Client: My binder covers a largely hydrophobic patch of helix, strand and loop on a polyketide cyclase from Ktedonobacteraceae.

The target is: MPSLRLTADINGTRETIFDLLADLAHYDRWLPGSRVFGGMTQVSPVSPGVGTTYADGPMRGSITEFNPPERITFEQSMPLKALLLTGKLEVRVRYALEATGSDGQATHVMREVTFHLHGILGAAQPLVVSTIRRESGRLLEMIKRYVERGVI

The starting three-helix minibinder is: NDDDFSNLSPKERLAIRLLIIALAIAIIILRRFLRRARAAGDKEEEKEVKKQYDRAKFFLDMALASL

Modelled complex:
Amino acid sequence: MPSLRLTADINGTRETIFDLLADLAHYDRWLPGSRVFGGMTQVSPVSPGVGTTYADGPMRGSITEFNPPERITFEQSMPLKALLLTGKLEVRVRYALEATGSDGQATHVMREVTFHLHGILGAAQPLVVSTIRRESGRLLEMIKRYVERGVI
Amino acid sequence: NDDDFSNLSPKERLAIRLLIIALAIAIIILRRFLRRARAAGDKEEEKEVKKQYDRAKFFLDMALASL
């Protein structure tokens, strides 16, 4: 099961970054769409926490760890049954936020993506690894840009 | 960086190409089924076919984003 870890140093508090990650209904405020991210939908109508559910296109997922302001984990999947083609994509995204700077005004963000391709989809693992790495980097950069630009 | 692609064996490249072709064919067929279900007003068939189509297209887009 491949695992990809990226980090970023962001000039903002853990609380600010955590709140951004937890506000699933408003990801469009900071995360532009891409070929593999069309926006969060079907977000549970309750306060974020373990068991909050969402959709990202055909992916379905939930929050499986919720420990503000330091850790949040998402687990999501998509079964594939297209005519005779069967498989499944499973993805876990784990964030860890560590306070840095003299008074905790900065954060070291770790984003870890673990995924598993079932069935014939396993043949595409090298391509999926490449896409996930690129998207993880883009996502961290967009968080950094939004947090460091401030809110007017 | 495309290190993963430049290091693929010929067998791995063939397997990827065959999977991409199979998904593309499935998507074309599913698109025709979707149009037929819509034209017939068959809401249950439309829902099932669209689900299969959306998932296949999403995965193909994910794979192709690396190329």

Consultant: Every structure and binding outcome here is computed, with nothing measured. Each round is compared with the template, the best design so far.

Client: We begin with L to F at position 19, F to L at 33, F to L at 58 and F to N at 59. L19 touches target I120 and A124, F33 grazes target L83, and both helix 3 rings sit among hydrophobic residues. Good or bad for binding?

Consultant: Very bad, by prediction, with no reliable pose. Losing those rings probably removes important packing, but no mutation is isolated.

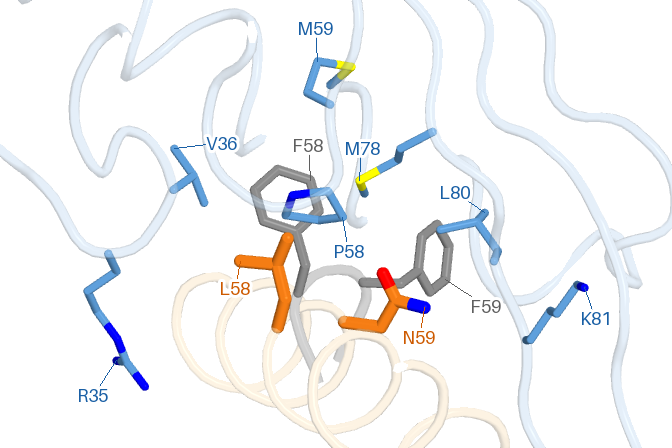
F to L at 58 and F to N at 59 near target V36, P58, M59 and M78, with old side chains gray, new ones orange and target residues blue. These views use one predicted model apiece and draw its polar contacts as dashes; some don't hold up in repeat predictions, and the text doesn't count them.

Client: Take A to K at 22, A to E at 56, A to Y at 65 and S to F at 66. The originals touch target L85, L80/A82 (faintly), R134 and L127, respectively. Which way does binding move?

Consultant: Sharply downward in the prediction, and placement becomes uncertain. Four small residues grow, so crowding is plausible.

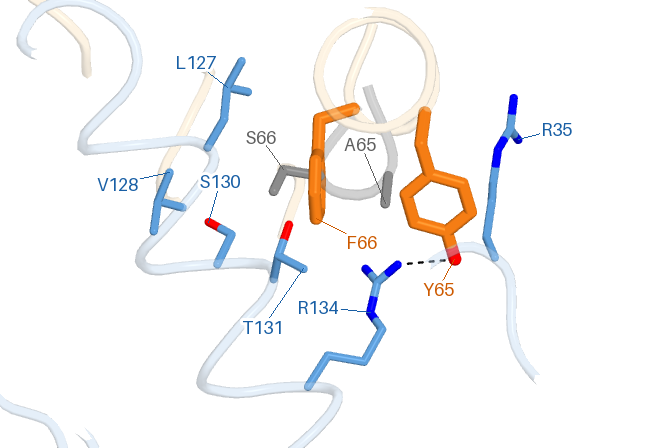
S to F at 66 and A to Y at 65, near target L127, T131 and R134.

Client: S to G at position 66? The serine contacts target L127 and hydrogen-bonds to its backbone. Is this a poorer binder?

Consultant: No, a better one by prediction, and the new template. G66 makes backbone hydrogen bonds to target S130 and T131. Dropping the side chain probably lets the helix end approach closely.

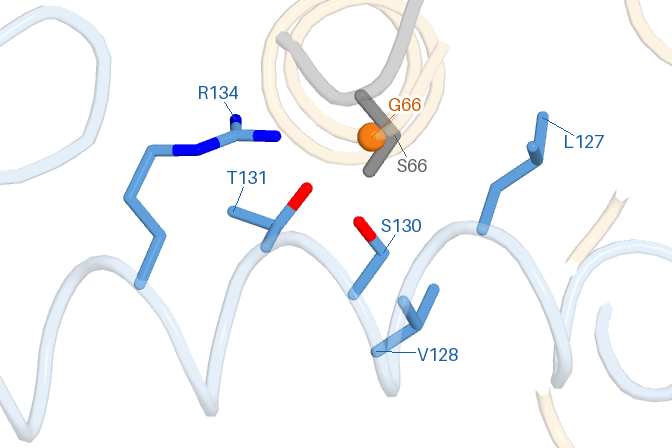
S to G at 66, beside target L127, S130 and T131.

Client: K to R at position 51, which has no lasting target contact: good or bad?

Consultant: Neither, as modelled. Arginine keeps the charge and also makes no lasting contact.

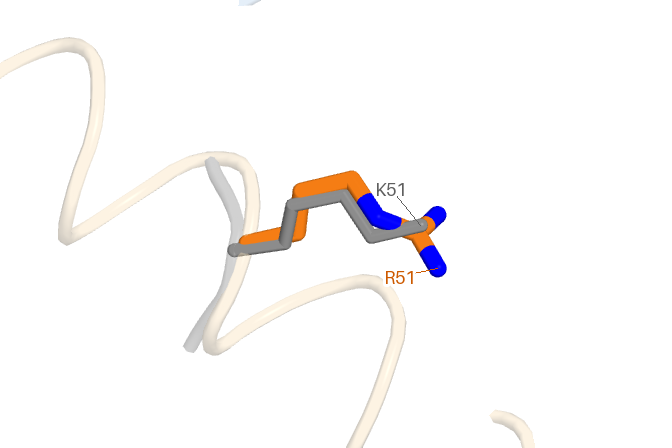
K to R at 51, with no target residue near enough to draw.

Client: D61 forms a salt bridge with target R35. Where does D to N take binding?

Consultant: No change is predicted. N61 hydrogen-bonds to that arginine, apparently an adequate substitute.

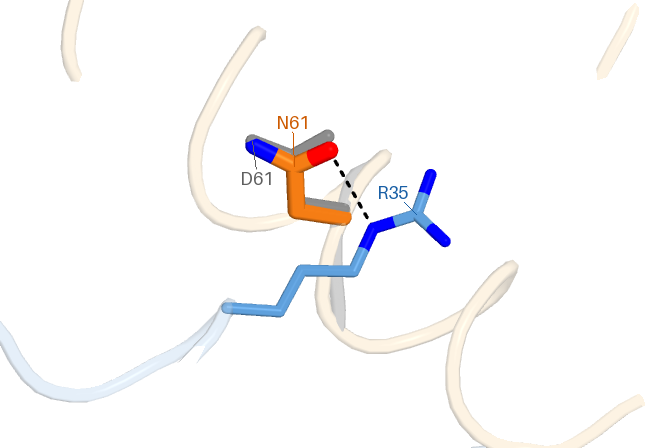
D to N at 61, beside target R35.

Client: Does I to T at position 20, which only brushes target L127, give a poorer binder?

Consultant: Yes, far poorer by prediction. T20 makes no lasting contact, and binder F59 loses target L117, A124 and V128. The isoleucine may brace the binder's hydrophobic face in a way that smaller, polar threonine cannot.

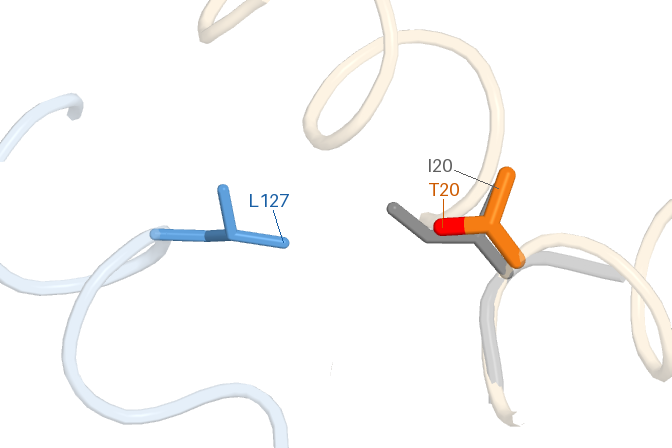
I to T at 20, near target L127.

Client: Consider A to Y at 22, A to V at 26, D to E at 61 and G to V at 66. The originals contact target L85, A82/L83, R35 and S130/T131, respectively. Good or bad?

Consultant: Predicted to be very bad, with no dependable pose. Valine could obstruct the close backbone approach at 66, though any of the four may contribute.

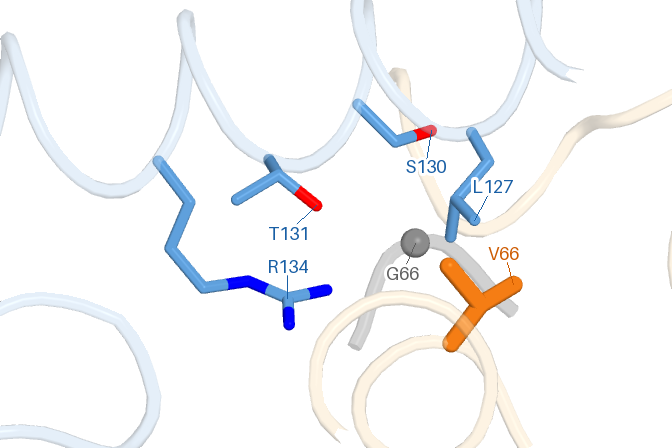
G to V at 66, near target S130 and T131.

Client: Now A to M at 15, R to H at 55, A to G at 56 and F to I at 59. The alanines hardly reach the target, R55 contacts target M78 and P79, and F59 meets target L117, L121, A124 and V128. Which direction?

Consultant: Steeply downward, as computed. H55 keeps the arginine's partners, but I59 trades all of its own for target M78 and L80. Branched isoleucine may fit poorly and glycine may loosen the helix, but their effects can't be separated.

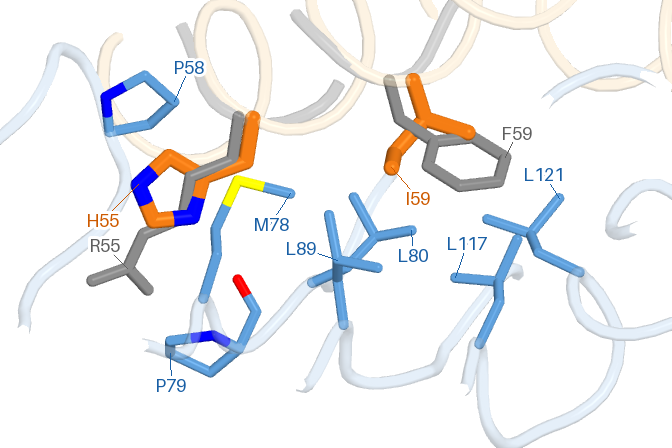
F to I at 59 and R to H at 55, near target M78, P79, L117 and L121.

Client: Try D to T at 3, F to W at 5, G to M at 66 and L to M at 67. D3 grazes target P126, F5 and L67 touch target L127, and G66 bonds to target S130 and T131. Poorer?

Consultant: Yes, predicted to be much poorer, without a credible pose. Bulk at 66 is again a suspect, though never tested alone.

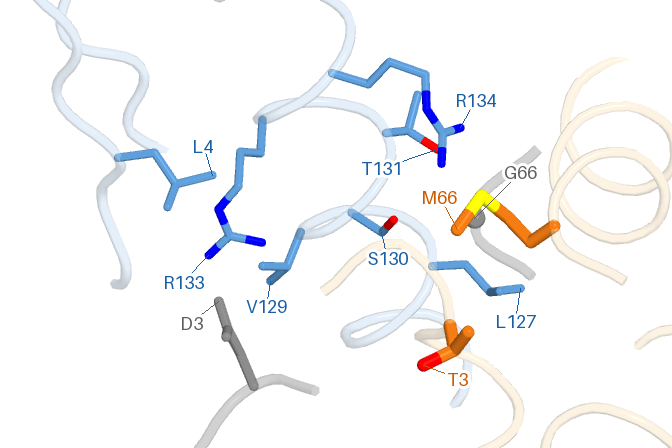
G to M at 66 and D to T at 3, near target L127, S130 and R133.

Client: F to M at position 59 replaces the ring against target L117, L121, A124 and V128. Good or bad?

Consultant: Neither, in the prediction. Methionine retains target L117 and L121, suggesting that a flexible hydrophobic chain can stand in for the ring.

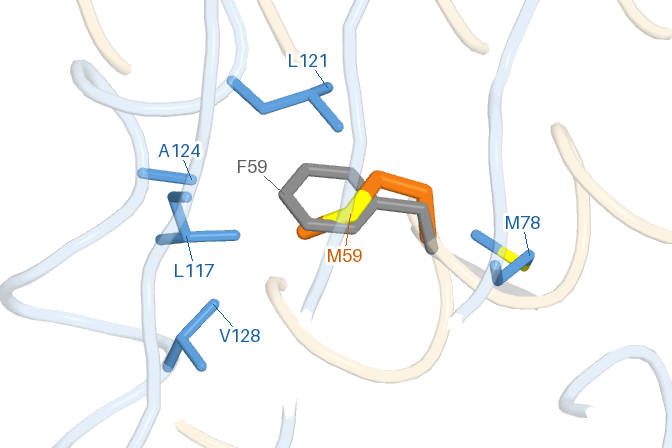
F to M at 59, near target L117, L121, A124 and V128.

Client: Combine that mutation with D to Y at 4, R to Q at 55 and A to M at 63. D4 lacks lasting contacts, R55 touches target M78 and P79, and A63 touches target L127. Which direction?

Consultant: Upward by prediction, so this becomes the template. Y4 rests on target P126, and M63 spans target A124 and L127. Q55 adds target L80 and moves its backbone hydrogen bond from target P79 to K81, while M59 keeps only target L121. Extra hydrophobic coverage may help. The mutation at 59 is neutral alone, so the gain probably involves the others.

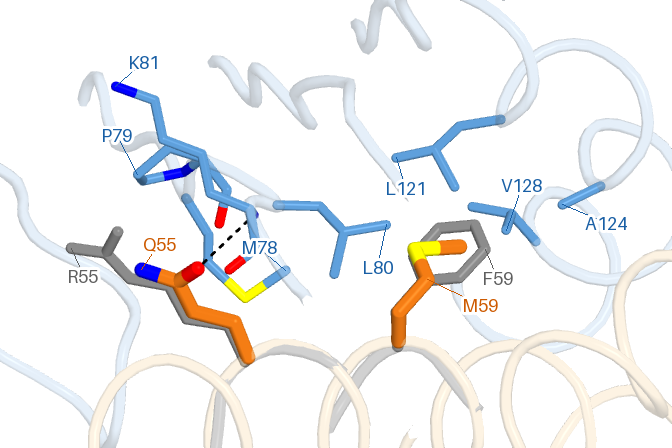
R to Q at 55 and F to M at 59, near target M78, L80, K81 and L121.

Client: A65 touches target T131, and its backbone bonds to target R134. Is A to E poorer?

Consultant: No, equivalent as modelled. E65 adds salt bridges to target R35 and R134, but binder L67 loses its bond to the latter. That loss, or competition from water, may cancel the benefit.

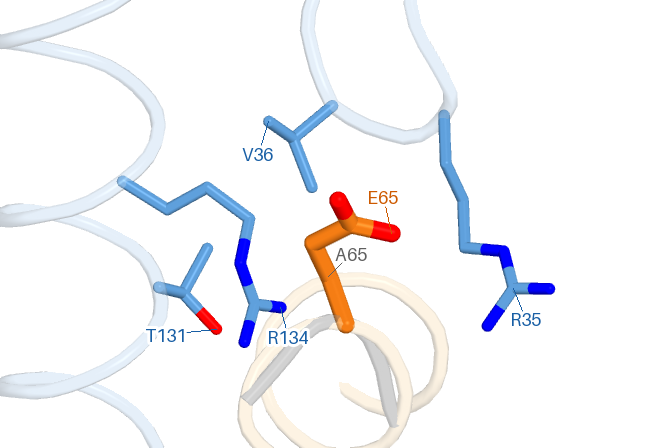
A to E at 65, near target R35, T131 and R134.

Client: Take that mutation with D to S at 2, N to P at 7 and D to N at 61. D2 grazes target R133, N7 has no lasting partner, and D61 touches target R35. Good or bad?

Consultant: Neither, by prediction. N61 bonds to the backbone of target R35 and E65 pairs with its charge, while S2 and P7 stay clear. This polar edge seems tolerant.

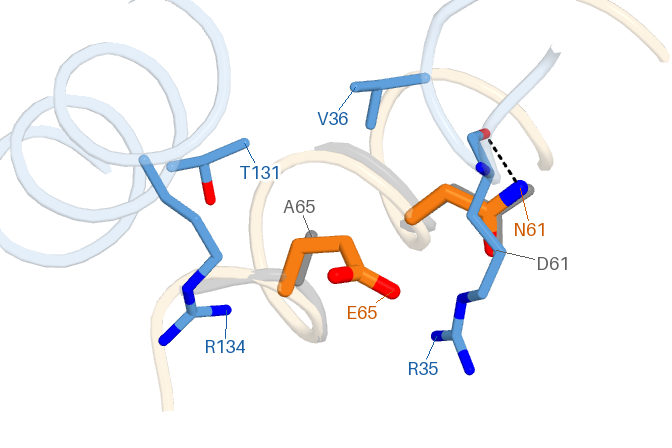
A to E at 65 and D to N at 61, near target R35 and R134.

Client: Next are D to Y at 2, Q to I at 55, M to T at 62 and L to Y at 67. The originals meet target R133 (faintly), M78 through K81, V36/T131 and L127/R134, respectively. Which direction?

Consultant: Downward, as computed. I55 loses target P79 and cannot make glutamine's hydrogen bond, while the shorter T62 loses target V36. Either could matter. Y67 keeps the leucine's contacts, and Y2 makes none that last.

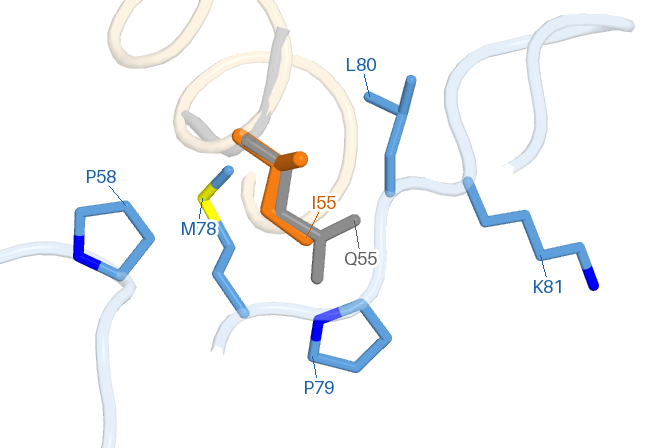
Q to I at 55, near target M78, P79, L80 and K81.

Client: Try F to L at 5, L to M at 8, A to V at 22 and L to E at 67. The originals touch target L127, P126, L85 and L127/R134, respectively. Poorer?

Consultant: No, predicted to be equivalent. Each replacement keeps those partners. The first three stay hydrophobic, and 67 bonds through its backbone, which may explain the tolerance.

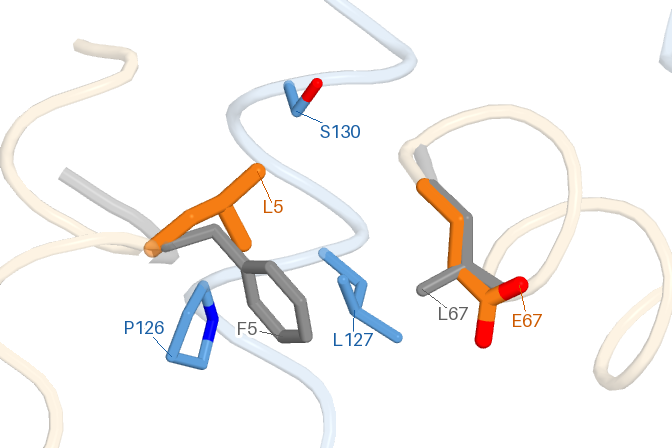
F to L at 5 and L to E at 67, near target P126 and L127.

Client: On this template, D61 simply rests against target R35. Is D to N alone good or bad?

Consultant: Neither, as modelled. N61 hydrogen-bonds to that arginine, and the negative charge again looks dispensable.

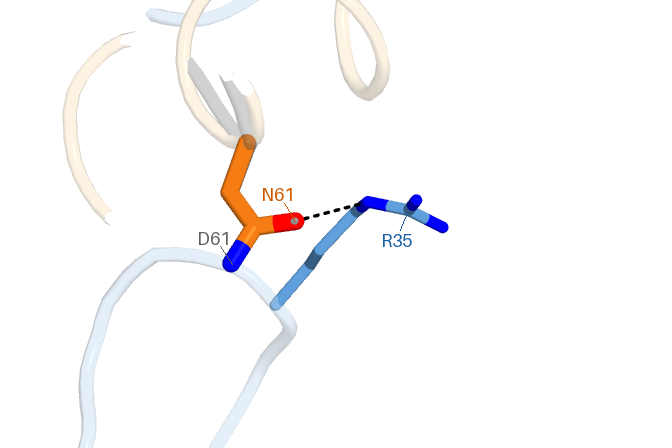
D to N at 61, next to target R35.

Client: I16 touches target P126 and L127. Where does I to V take binding?

Consultant: No shift is predicted. V16 keeps only target L127, while binder L19 gains target A123, perhaps compensating.

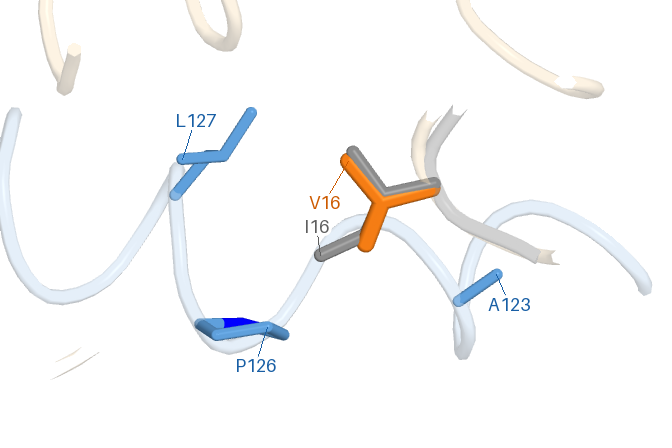
I to V at 16, near target A123, P126 and L127.

Client: Consider Q to Y at 52, Q to K at 55, F to L at 58 and M to R at 63. The glutamines bond to the backbone of target L83 and K81, F58 meets target V36, P58, M59 and M78, and M63 covers target A124 and L127. Poorer?

Consultant: Yes, far poorer by prediction, with no trustworthy pose. Disrupted hydrogen bonds, a lost ring and charge on a hydrophobic patch could each contribute.

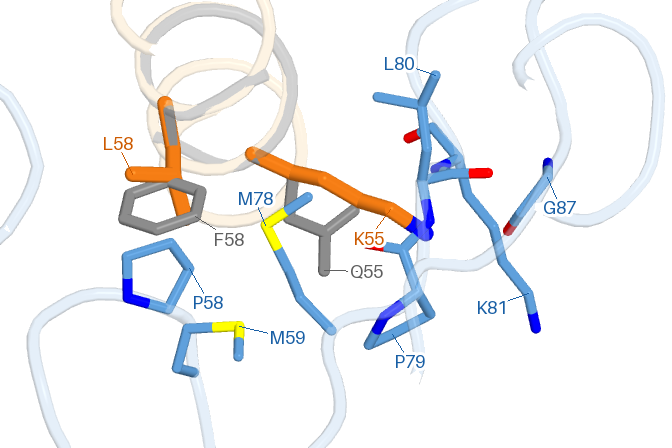
F to L at 58 and Q to K at 55, overlaid on the earlier design's pose, near target P58, M78 and K81.

Client: Which design comes out best?

Consultant: The template carrying S to G at 66, D to Y at 4, R to Q at 55, F to M at 59 and A to M at 63. It is predicted to bind far better than the start, with a confidently modelled interface.

Its sequence is: NDDYFSNLSPKERLAIRLLIIALAIAIIILRRFLRRARAAGDKEEEKEVKKQYDQAKFMLDMMLAGL

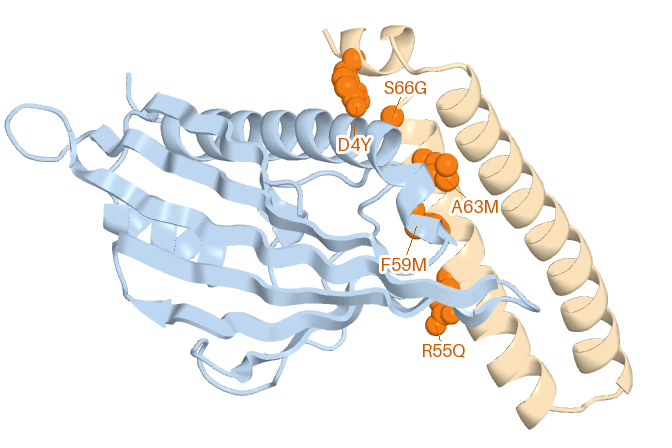
The final complex, with the target pale blue, the binder pale orange and side chains that differ from the start as orange spheres.

Client: What does this target want from a binder?

Consultant: The predictions favor broad hydrophobic coverage. Binder positions 4, 5, 8, 16, 19 and 63 cover the target helix around A124 to L127, while 22, 23, 29, 30 and 33 cover target A82, L83 and L85. Helix 3 does well with F at 58, F or M at 59, M at 62, and glutamines at 52 and 55 bonding to target backbone. The clearest single-mutation evidence favors glycine at 66 and isoleucine over threonine at 20.

Extra salt bridges to target R35 and R134 bring no predicted gain. Bulk at 66, large residues at 22, leucine at 58, and asparagine or isoleucine at 59 look best avoided, though each appears only alongside other mutations.